Recognition of a MoaD/ThiS family protein by a helical minibinder

The site on the MoaD/ThiS family protein from Aquabacterium sp. poses a mixed chemical problem. Aromatic and aliphatic side chains lie among charged ones on strands and loops, next to a tail that ends in two glycines. A binder, here a minibinder of 68 residues, must cover nonpolar surface while leaving polar groups either paired or in water.

The target sequence is: MKITVRYFAQVRELLGPGEDLHWLADATDVPATVGELRQWLIGRSPQHAQALDASLPLRAACNQLMCSAQEPLPGGAEIAFFPPVTGG

The starting binder is: PTEEEARIMGRMYRELMRYLRKLQKYGLSEEAYRFLLRFYYAQDATDMAEARSLVEQARKLLAIAEAQ

The two are predicted to dock like this:
């Protein structure tokens, strides 16, 4: 399974513009949803844990459409993480 | 992007955020996030025309919401 991740705003400042992720067909612990992907990324490094921490109110998109953490991850999807609109 | 393009993009981002925060107050948060997401992708591509178009579309939607 292949997933492209994009990071915007403060997330990009910490992790760069994005990542290409690959899981082999027989891989274990493959994330099934956007929320599981975020948790998988949190486990990759201290920098990922800082930028994507579960307490941060980040928004997500799947293939350029806003989505929830429950959104399924189809193979080849592009997932974006970014902070909310502030001040409102 | 050039330094000039980055400066112009930054001004458009700040203008857009002003409109999006107001859209949220009118109950149009989902629309606001669609504009923001599209703007991020335009910014990433240095697509100045698309970025300007998004700011204008957000301004027009805000004007409609304010007239209601």
């Amino acid at each position: 399974m292949k997933i492209t991740v994009r990071y915007f705003a403060q997330v990009r400042e910490l992790l760069g513009p994005g990542e290409d992720l690959h899981w082999l067909a027989d891989a274990t612990d493959v994330p099934a949803t956007v929320g599981e992907l975020r948790q998988w990324l949190i486990g990759r490094s201290p920098q990922h844990a800082q930028a994507l921490d579960a307490s941060l109110p980040l928004r997500a998109a799947c293939n350029q459409l806003m989505c929830s953490a429950q959104e399924p991850l189809p193979g080849g999807a592009e997932i974006a993480f970014f902070p909310p609109v502030t001040g409102g | 992007p050039t330094e000039e393009e980055a400066r112009i993009m930054g001004r458009m981002y700040r203008e857009l955020m002003r409109y999006l925060r107001k859209l949220q107050k009118y109950g149009l948060s989902e629309e606001a996030y669609r504009f923001l997401l599209r703007f991020y992708y335009a910014q990433d591509a240095t697509d100045m025309a698309e970025a300007r178009s998004l700011v204008e579309q957000a301004r027009k939607l805000l004007a409609i919401a304010e007239a209601q």

Every structure and outcome here comes from prediction, and nothing has been measured.

At the start, the binder's first helix lies along the target's tail, around Val85. Its second helix crosses target Phe8, Met66 and Phe82, with salt bridges at either end. Each trial alters the reference, the best design so far, and changes are carried forward only when they improve on it.

Trial 1 makes the change Arg21→Met in the first helix, and predicted affinity stays about the same. Both side chains rest against target Thr86 and Gly87, which suggests that this contact does not need a positive charge.

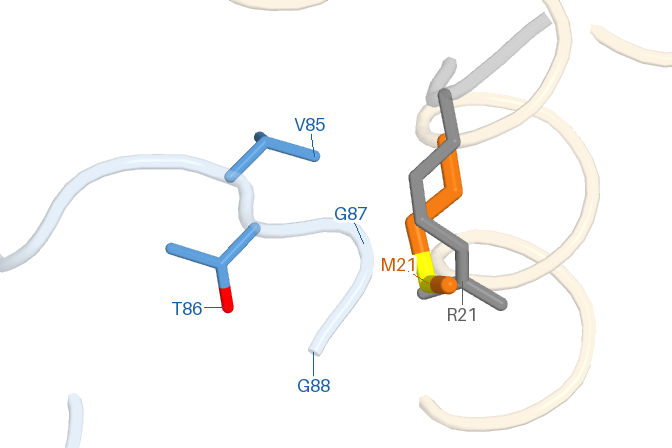
Arg21→Met beside target Val85 to Gly88, with the old side chain gray, the new one orange and target residues blue. Only one of the repeated predictions is pictured each time, with dashes for its possible hydrogen bonds; the text counts only contacts that most of the models share.

In trial 2, Arg34→Gln in the second helix increases predicted affinity. Arginine only grazes target Met66, whereas glutamine hydrogen-bonds to the backbone of target Gln64 and Met66. Binder Leu36 also gains contact with target Phe82. The shorter, neutral side chain probably puts its amide at a suitable distance from the loop's peptide groups. This design becomes the reference.

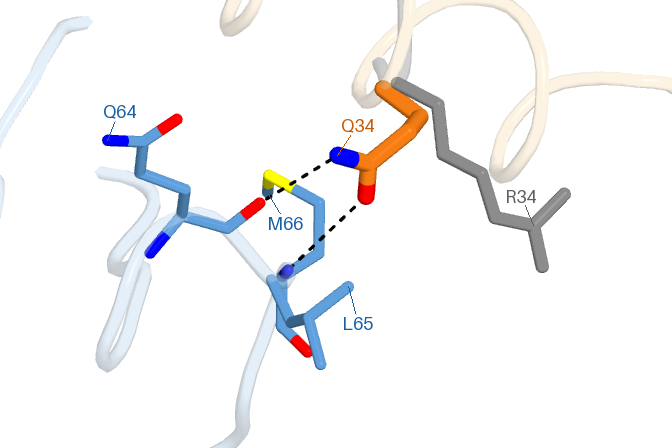
Arg34→Gln with target Gln64, Leu65 and Met66.

Tyr33→Gly, in trial 3, leaves predicted affinity essentially unchanged. The tyrosine, on the second helix, lies against target Arg59, Met66, Pro84 and Val85 and hydrogen-bonds to the Val85 backbone. Glycine gives up nearly all of this, while binder Leu36 gains contact with Val85. For all its contacts, the ring seems to bring little net benefit.

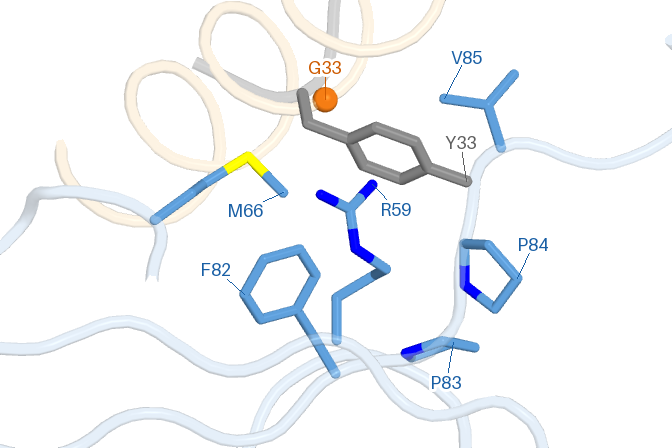
Tyr33→Gly among target Arg59, Met66 and Phe82 to Val85.

Trial 4 introduces Leu20→Ala in the first helix, with little effect on predicted affinity. Alanine still reaches target Val85, although binder Leu36 loses contact with target Phe82. A small nonpolar group appears sufficient here.

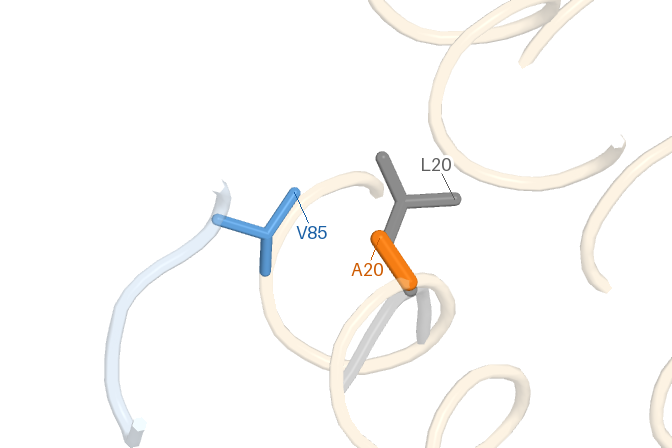
Leu20→Ala next to target Val85.

With Tyr41→Phe in trial 5, predicted affinity decreases. This second-helix ring keeps its contacts with target Arg6, Phe8, Gln64 and Glu78, but the hydrogen bond to Glu78 disappears with the hydroxyl. The likely cost is a carboxylate left beside a ring that can no longer donate to it.

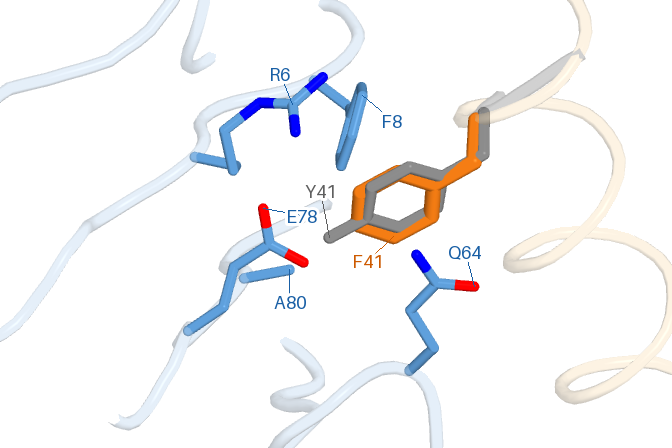
Tyr41→Phe with target Arg6, Phe8, Gln64 and Glu78.

Trial 6 combines Lys25→Gly with Tyr33→Asn, and predicted affinity increases. Neither residue at binder position 25 makes lasting contact with the target. Asn33 keeps the hydrogen bond to the target's Val85 backbone and the contacts with Met66 and Pro84, but no longer leans on Arg59. Binder Leu36 gains target Val85, while binder Arg21 and Leu37 lose target Gly87 and Leu65, respectively. A compact amide may supply the hydrogen bond with less crowding, though this trial cannot separate the two changes. Both enter the reference.

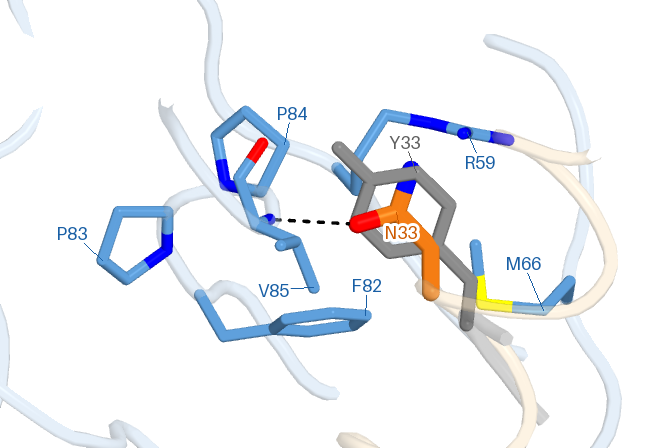
Tyr33→Asn among target Arg59, Met66, Pro84 and Val85.

Arg21→Gln and Leu36→Pro together decrease predicted affinity in trial 7. Gln21 gains contact with target Gly87, but Pro36 hardly reaches target Val85, which leucine covers. Binder Asn33 loses its contact with target Pro84 and its hydrogen bond to Val85, and the salt bridge from binder Glu30 to target Arg59 opens. Proline lacks a backbone NH and may distort the second helix, although its effect is not isolated.

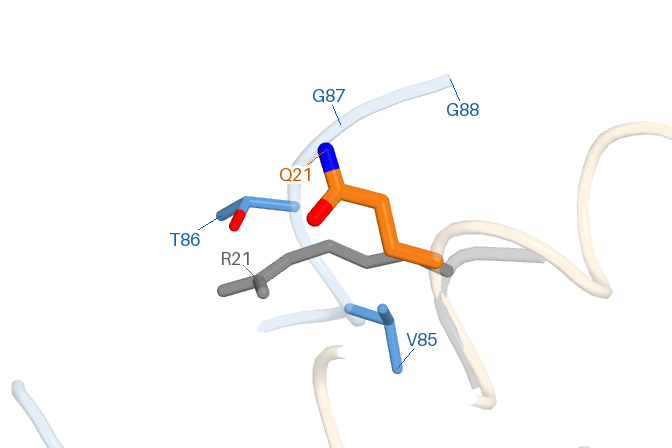
Arg21→Gln beside target Val85 to Gly88.

In trial 8, Leu37→His brings a large decrease in predicted affinity. Either side chain projects from the second helix toward target Ala61, Gln64, Met66 and Phe82, so the list of neighbors does not explain the loss. The patch is mostly nonpolar, and a flat, polar imidazole probably fits it poorly and sheds water without compensation.

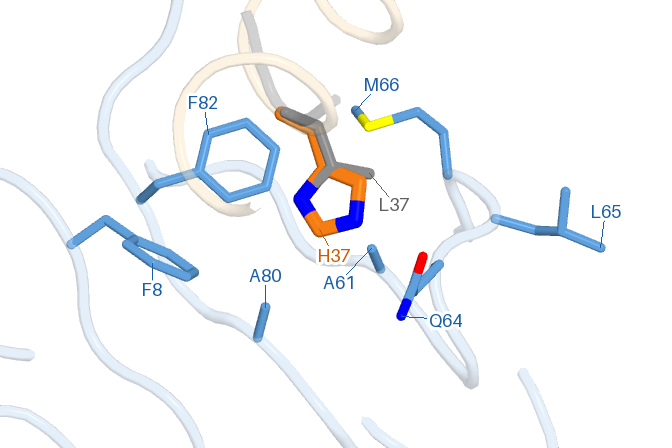
Leu37→His with target Ala61, Gln64, Met66 and Phe82.

Trial 9 tests Asn33→Glu, and predicted affinity decreases. Glutamate forms a salt bridge with target Arg59, but binder Glu30 loses its own, so one ion pair merely replaces another. The contact with target Pro84 and the hydrogen bond to the Val85 backbone also go. Since glycine is tolerated without that bond, the added charge may be part of the cost.

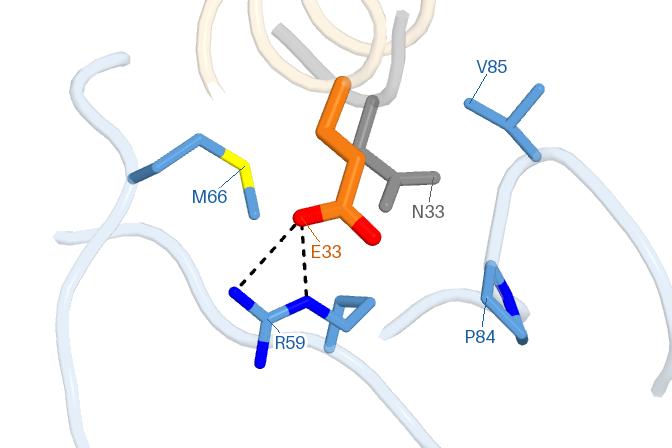
Asn33→Glu near target Arg59, Met66, Pro84 and Val85.

After Glu30→Asp in trial 10, predicted affinity holds level. The shorter side chain loses the salt bridge to target Arg59 and finds no other regular partner. That ion pair seems to add little, as is common where water competes for both charges. The reference keeps Glu30.

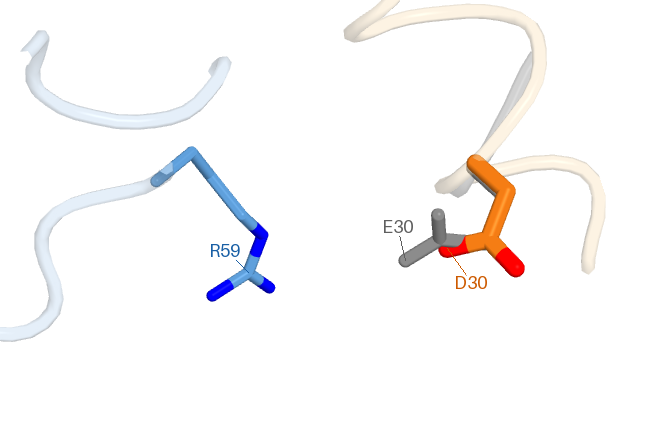
Glu30→Asp and target Arg59.

The change in trial 11, Leu36→Phe, decreases predicted affinity. Phenylalanine retains leucine's contact with target Val85 and adds Pro84, so the contacts alone offer no explanation. A rigid ring may be harder to accommodate against the base of the tail.

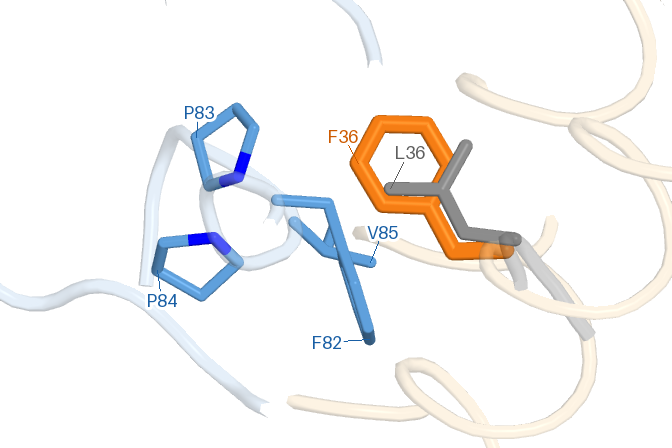
Leu36→Phe beside target Phe82 to Val85.

Trial 12 pairs Leu36→Met with Asp44→Glu, and the result is a decrease in predicted affinity. Methionine still meets target Val85. Glu44, farther along the second helix, keeps aspartate's salt bridge to target Arg12 and adds one to Arg6, while binder Met17 loses contact with Val85. Both new side chains are more flexible and may cost more to hold in place, but neither can be singled out.

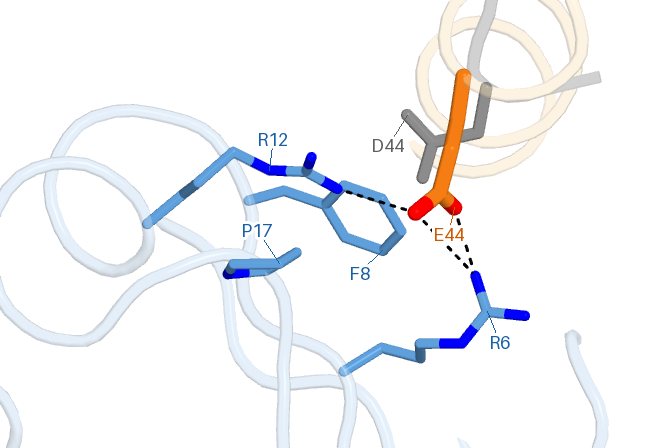
Asp44→Glu with target Arg6, Phe8 and Arg12.

When Leu20→Phe accompanies Leu37→Met in trial 13, predicted affinity decreases sharply. Position 20 still touches target Val85, and position 37 still touches target Ala61, Gln64, Met66 and Phe82. With the partners unchanged and both replacements nonpolar, a mismatch of shape at either position is a plausible cause.

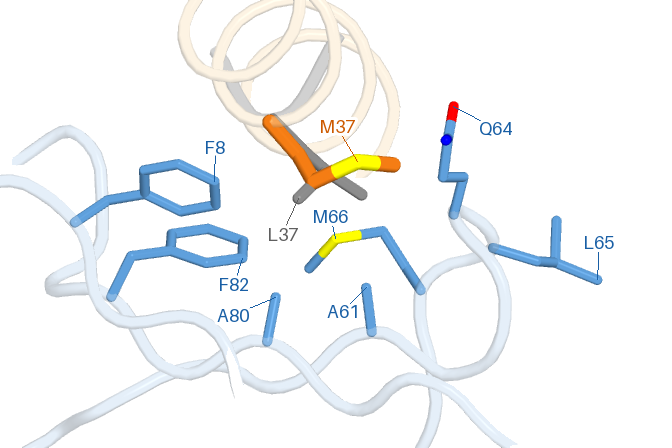
Leu37→Met among target Ala61, Gln64, Met66 and Phe82.

Trial 14 makes the change Asn33→Tyr, which decreases predicted affinity. Tyrosine keeps the hydrogen bond to the target's Val85 backbone and spreads onto Arg59, Phe82 and Val85, but binder Leu36 loses its contact with Val85. Because binder Gly25 stays in place, this comparison isolates an advantage for asparagine. The larger ring may hinder its neighbors from settling against the tail.

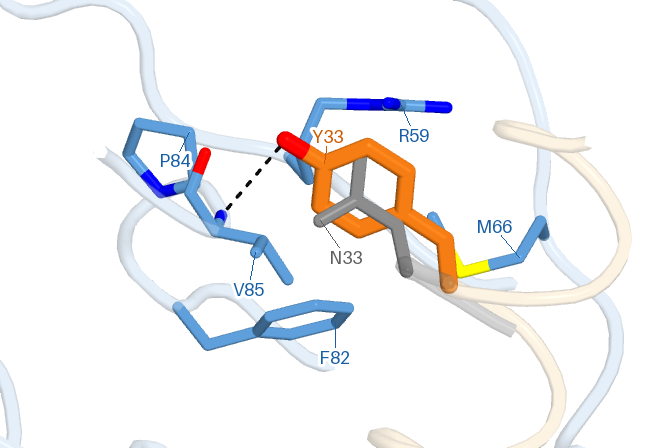
Asn33→Tyr with target Arg59, Met66, Phe82, Pro84 and Val85.

With Gln24→Val in trial 15, predicted affinity increases. Glutamine, on the first helix, touches target Val85 and hydrogen-bonds to its backbone. Valine gives up that bond but nestles against Val85 and Gly87, and binder Ala32 now reaches Val85 too. A smaller, nonpolar residue may let the tail sit more snugly between the helices. Val24 joins the reference.

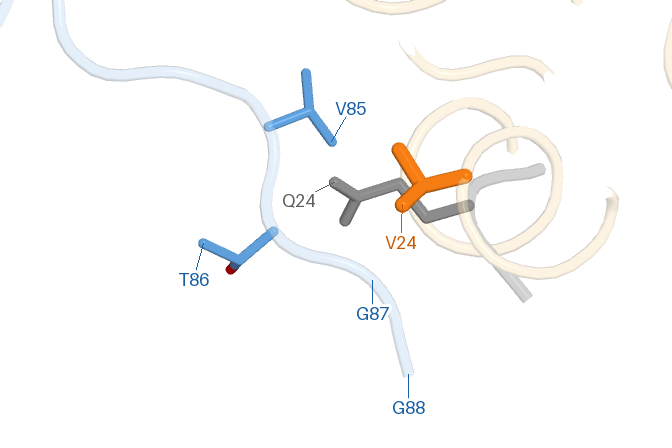
Gln24→Val beside target Val85 to Gly88.

Arg21→Lys and Leu37→Glu, combined in trial 16, greatly decrease predicted affinity. Lysine, like arginine, only brushes the target's tail. Glu37 keeps leucine's neighbors, placing a carboxylate against target Ala61, Met66 and Phe82. Binder Gln34 loses its hydrogen bond to target Gln64, and binder Met17 and Asn33 lose target Val85 and Met66, respectively. Burial of the charge is the likelier cause, in keeping with the histidine result, though the changes are not tested apart.

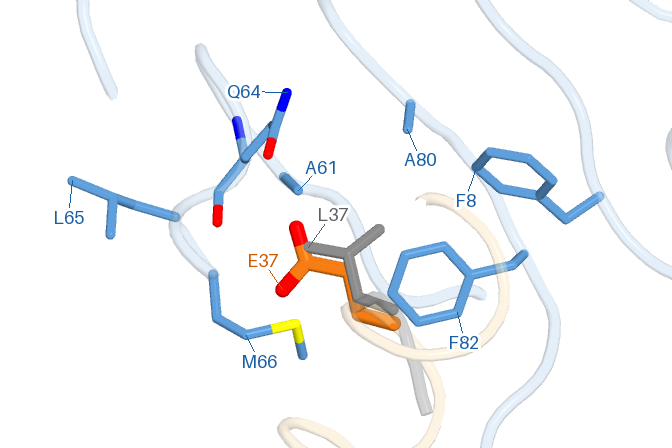
Leu37→Glu with target Ala61, Gln64, Met66 and Phe82.

In trial 17, Leu20→Glu decreases predicted affinity. Glutamate still lies against target Val85, but binder Ala32 loses that residue and binder Leu36 loses target Phe82. Alanine at position 20 also loses the Phe82 contact without evident penalty, so the more probable problem is a charge beside the nonpolar valine.

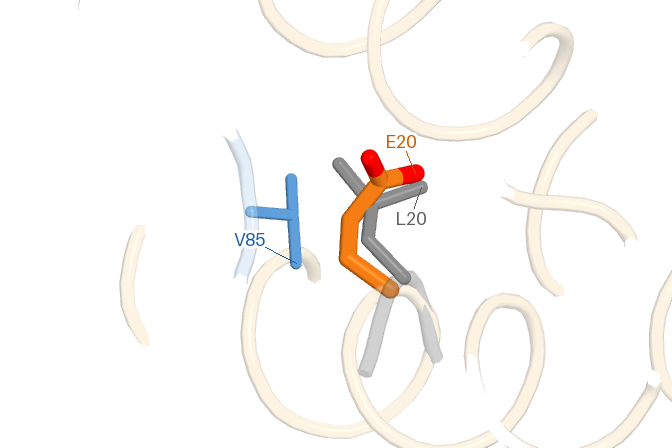
Leu20→Glu next to target Val85.

Trial 18 joins Arg21→Ala to Asp44→Ser, and predicted affinity decreases. Where arginine skims the tail, Ala21 forms a main-chain hydrogen bond with the backbone of target Gly88. Serine forfeits the salt bridge to target Arg12, and binder Met17 and Leu36 lose target Val85 and Phe82, respectively. Removing an acid from beside the target's arginines could account for the result, but the paired change leaves this uncertain.

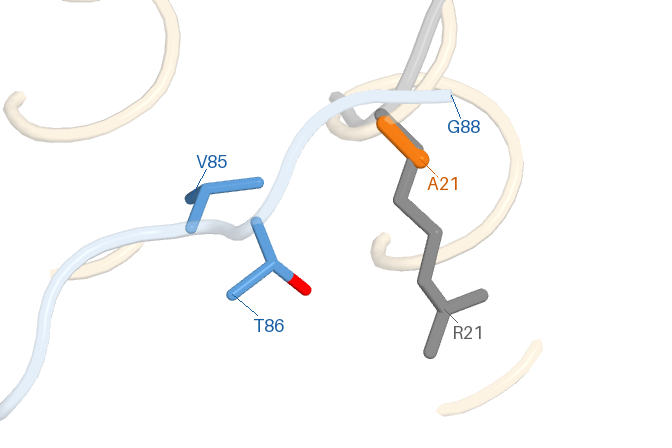
Arg21→Ala near target Val85, Thr86 and Gly88.

Val24→Ala, in trial 19, makes no clear difference to predicted affinity. Valine's contacts with target Val85 and Gly87 give way to faint ones with Val85 and Thr86. The earlier gain at this position may therefore owe more to removing glutamine than to valine's particular fit. The reference keeps Val24.

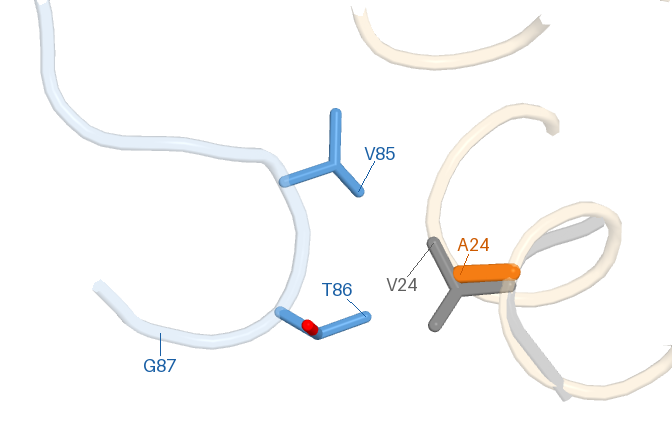
Val24→Ala beside target Val85, Thr86 and Gly87.

The best design overall is that of trial 15, which carries Gln24→Val, Lys25→Gly, Tyr33→Asn and Arg34→Gln. Its predicted affinity is far higher than that of the starting binder, and its interface is modelled with confidence.

Its sequence is: PTEEEARIMGRMYRELMRYLRKLVGYGLSEEANQFLLRFYYAQDATDMAEARSLVEQARKLLAIAEAQ

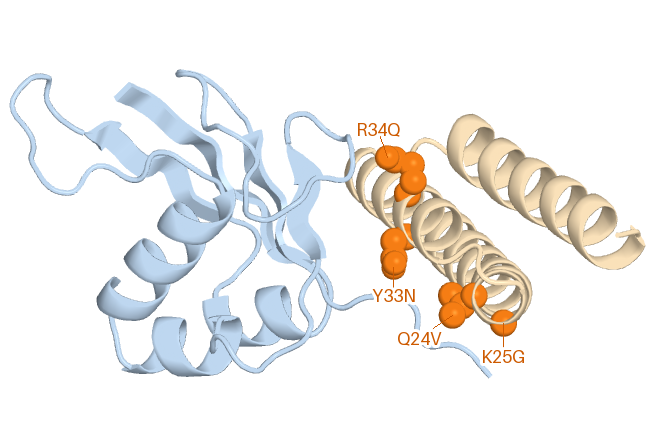
The whole final complex, with the target pale blue, the binder pale orange and side chains that differ from the start as orange spheres.

The predictions favor a binder with a closely fitted nonpolar center. Binder Leu37 sits against target Ala61, Met66 and Phe82, and every design that replaces it fares far worse, although only histidine is tested alone. Binder Leu36 spans target Phe82 and Val85 and is preferred to phenylalanine. Binder Tyr40, never varied, covers target Phe8 and Phe82. Around target Val85, the binder's Met17, Leu20, Val24 and Ala32 form a nonpolar cradle, with alanine tolerated at position 20 or 24.

Around that center, the predictions favor neutral hydrogen-bonding groups on the binder: Asn33 for the backbone of the target's tail, Gln34 for the backbone at target Gln64 and Met66, and the Tyr41 hydroxyl for target Glu78. Binder Asp44 opposite target Arg12 appears worth keeping, on the evidence of paired changes, while Arg21 and the Glu30 salt bridge seem dispensable. They disfavor acids at binder positions 20 and 33, polar residues at 37, aromatic bulk at 33 and 36, and probably proline within the second helix.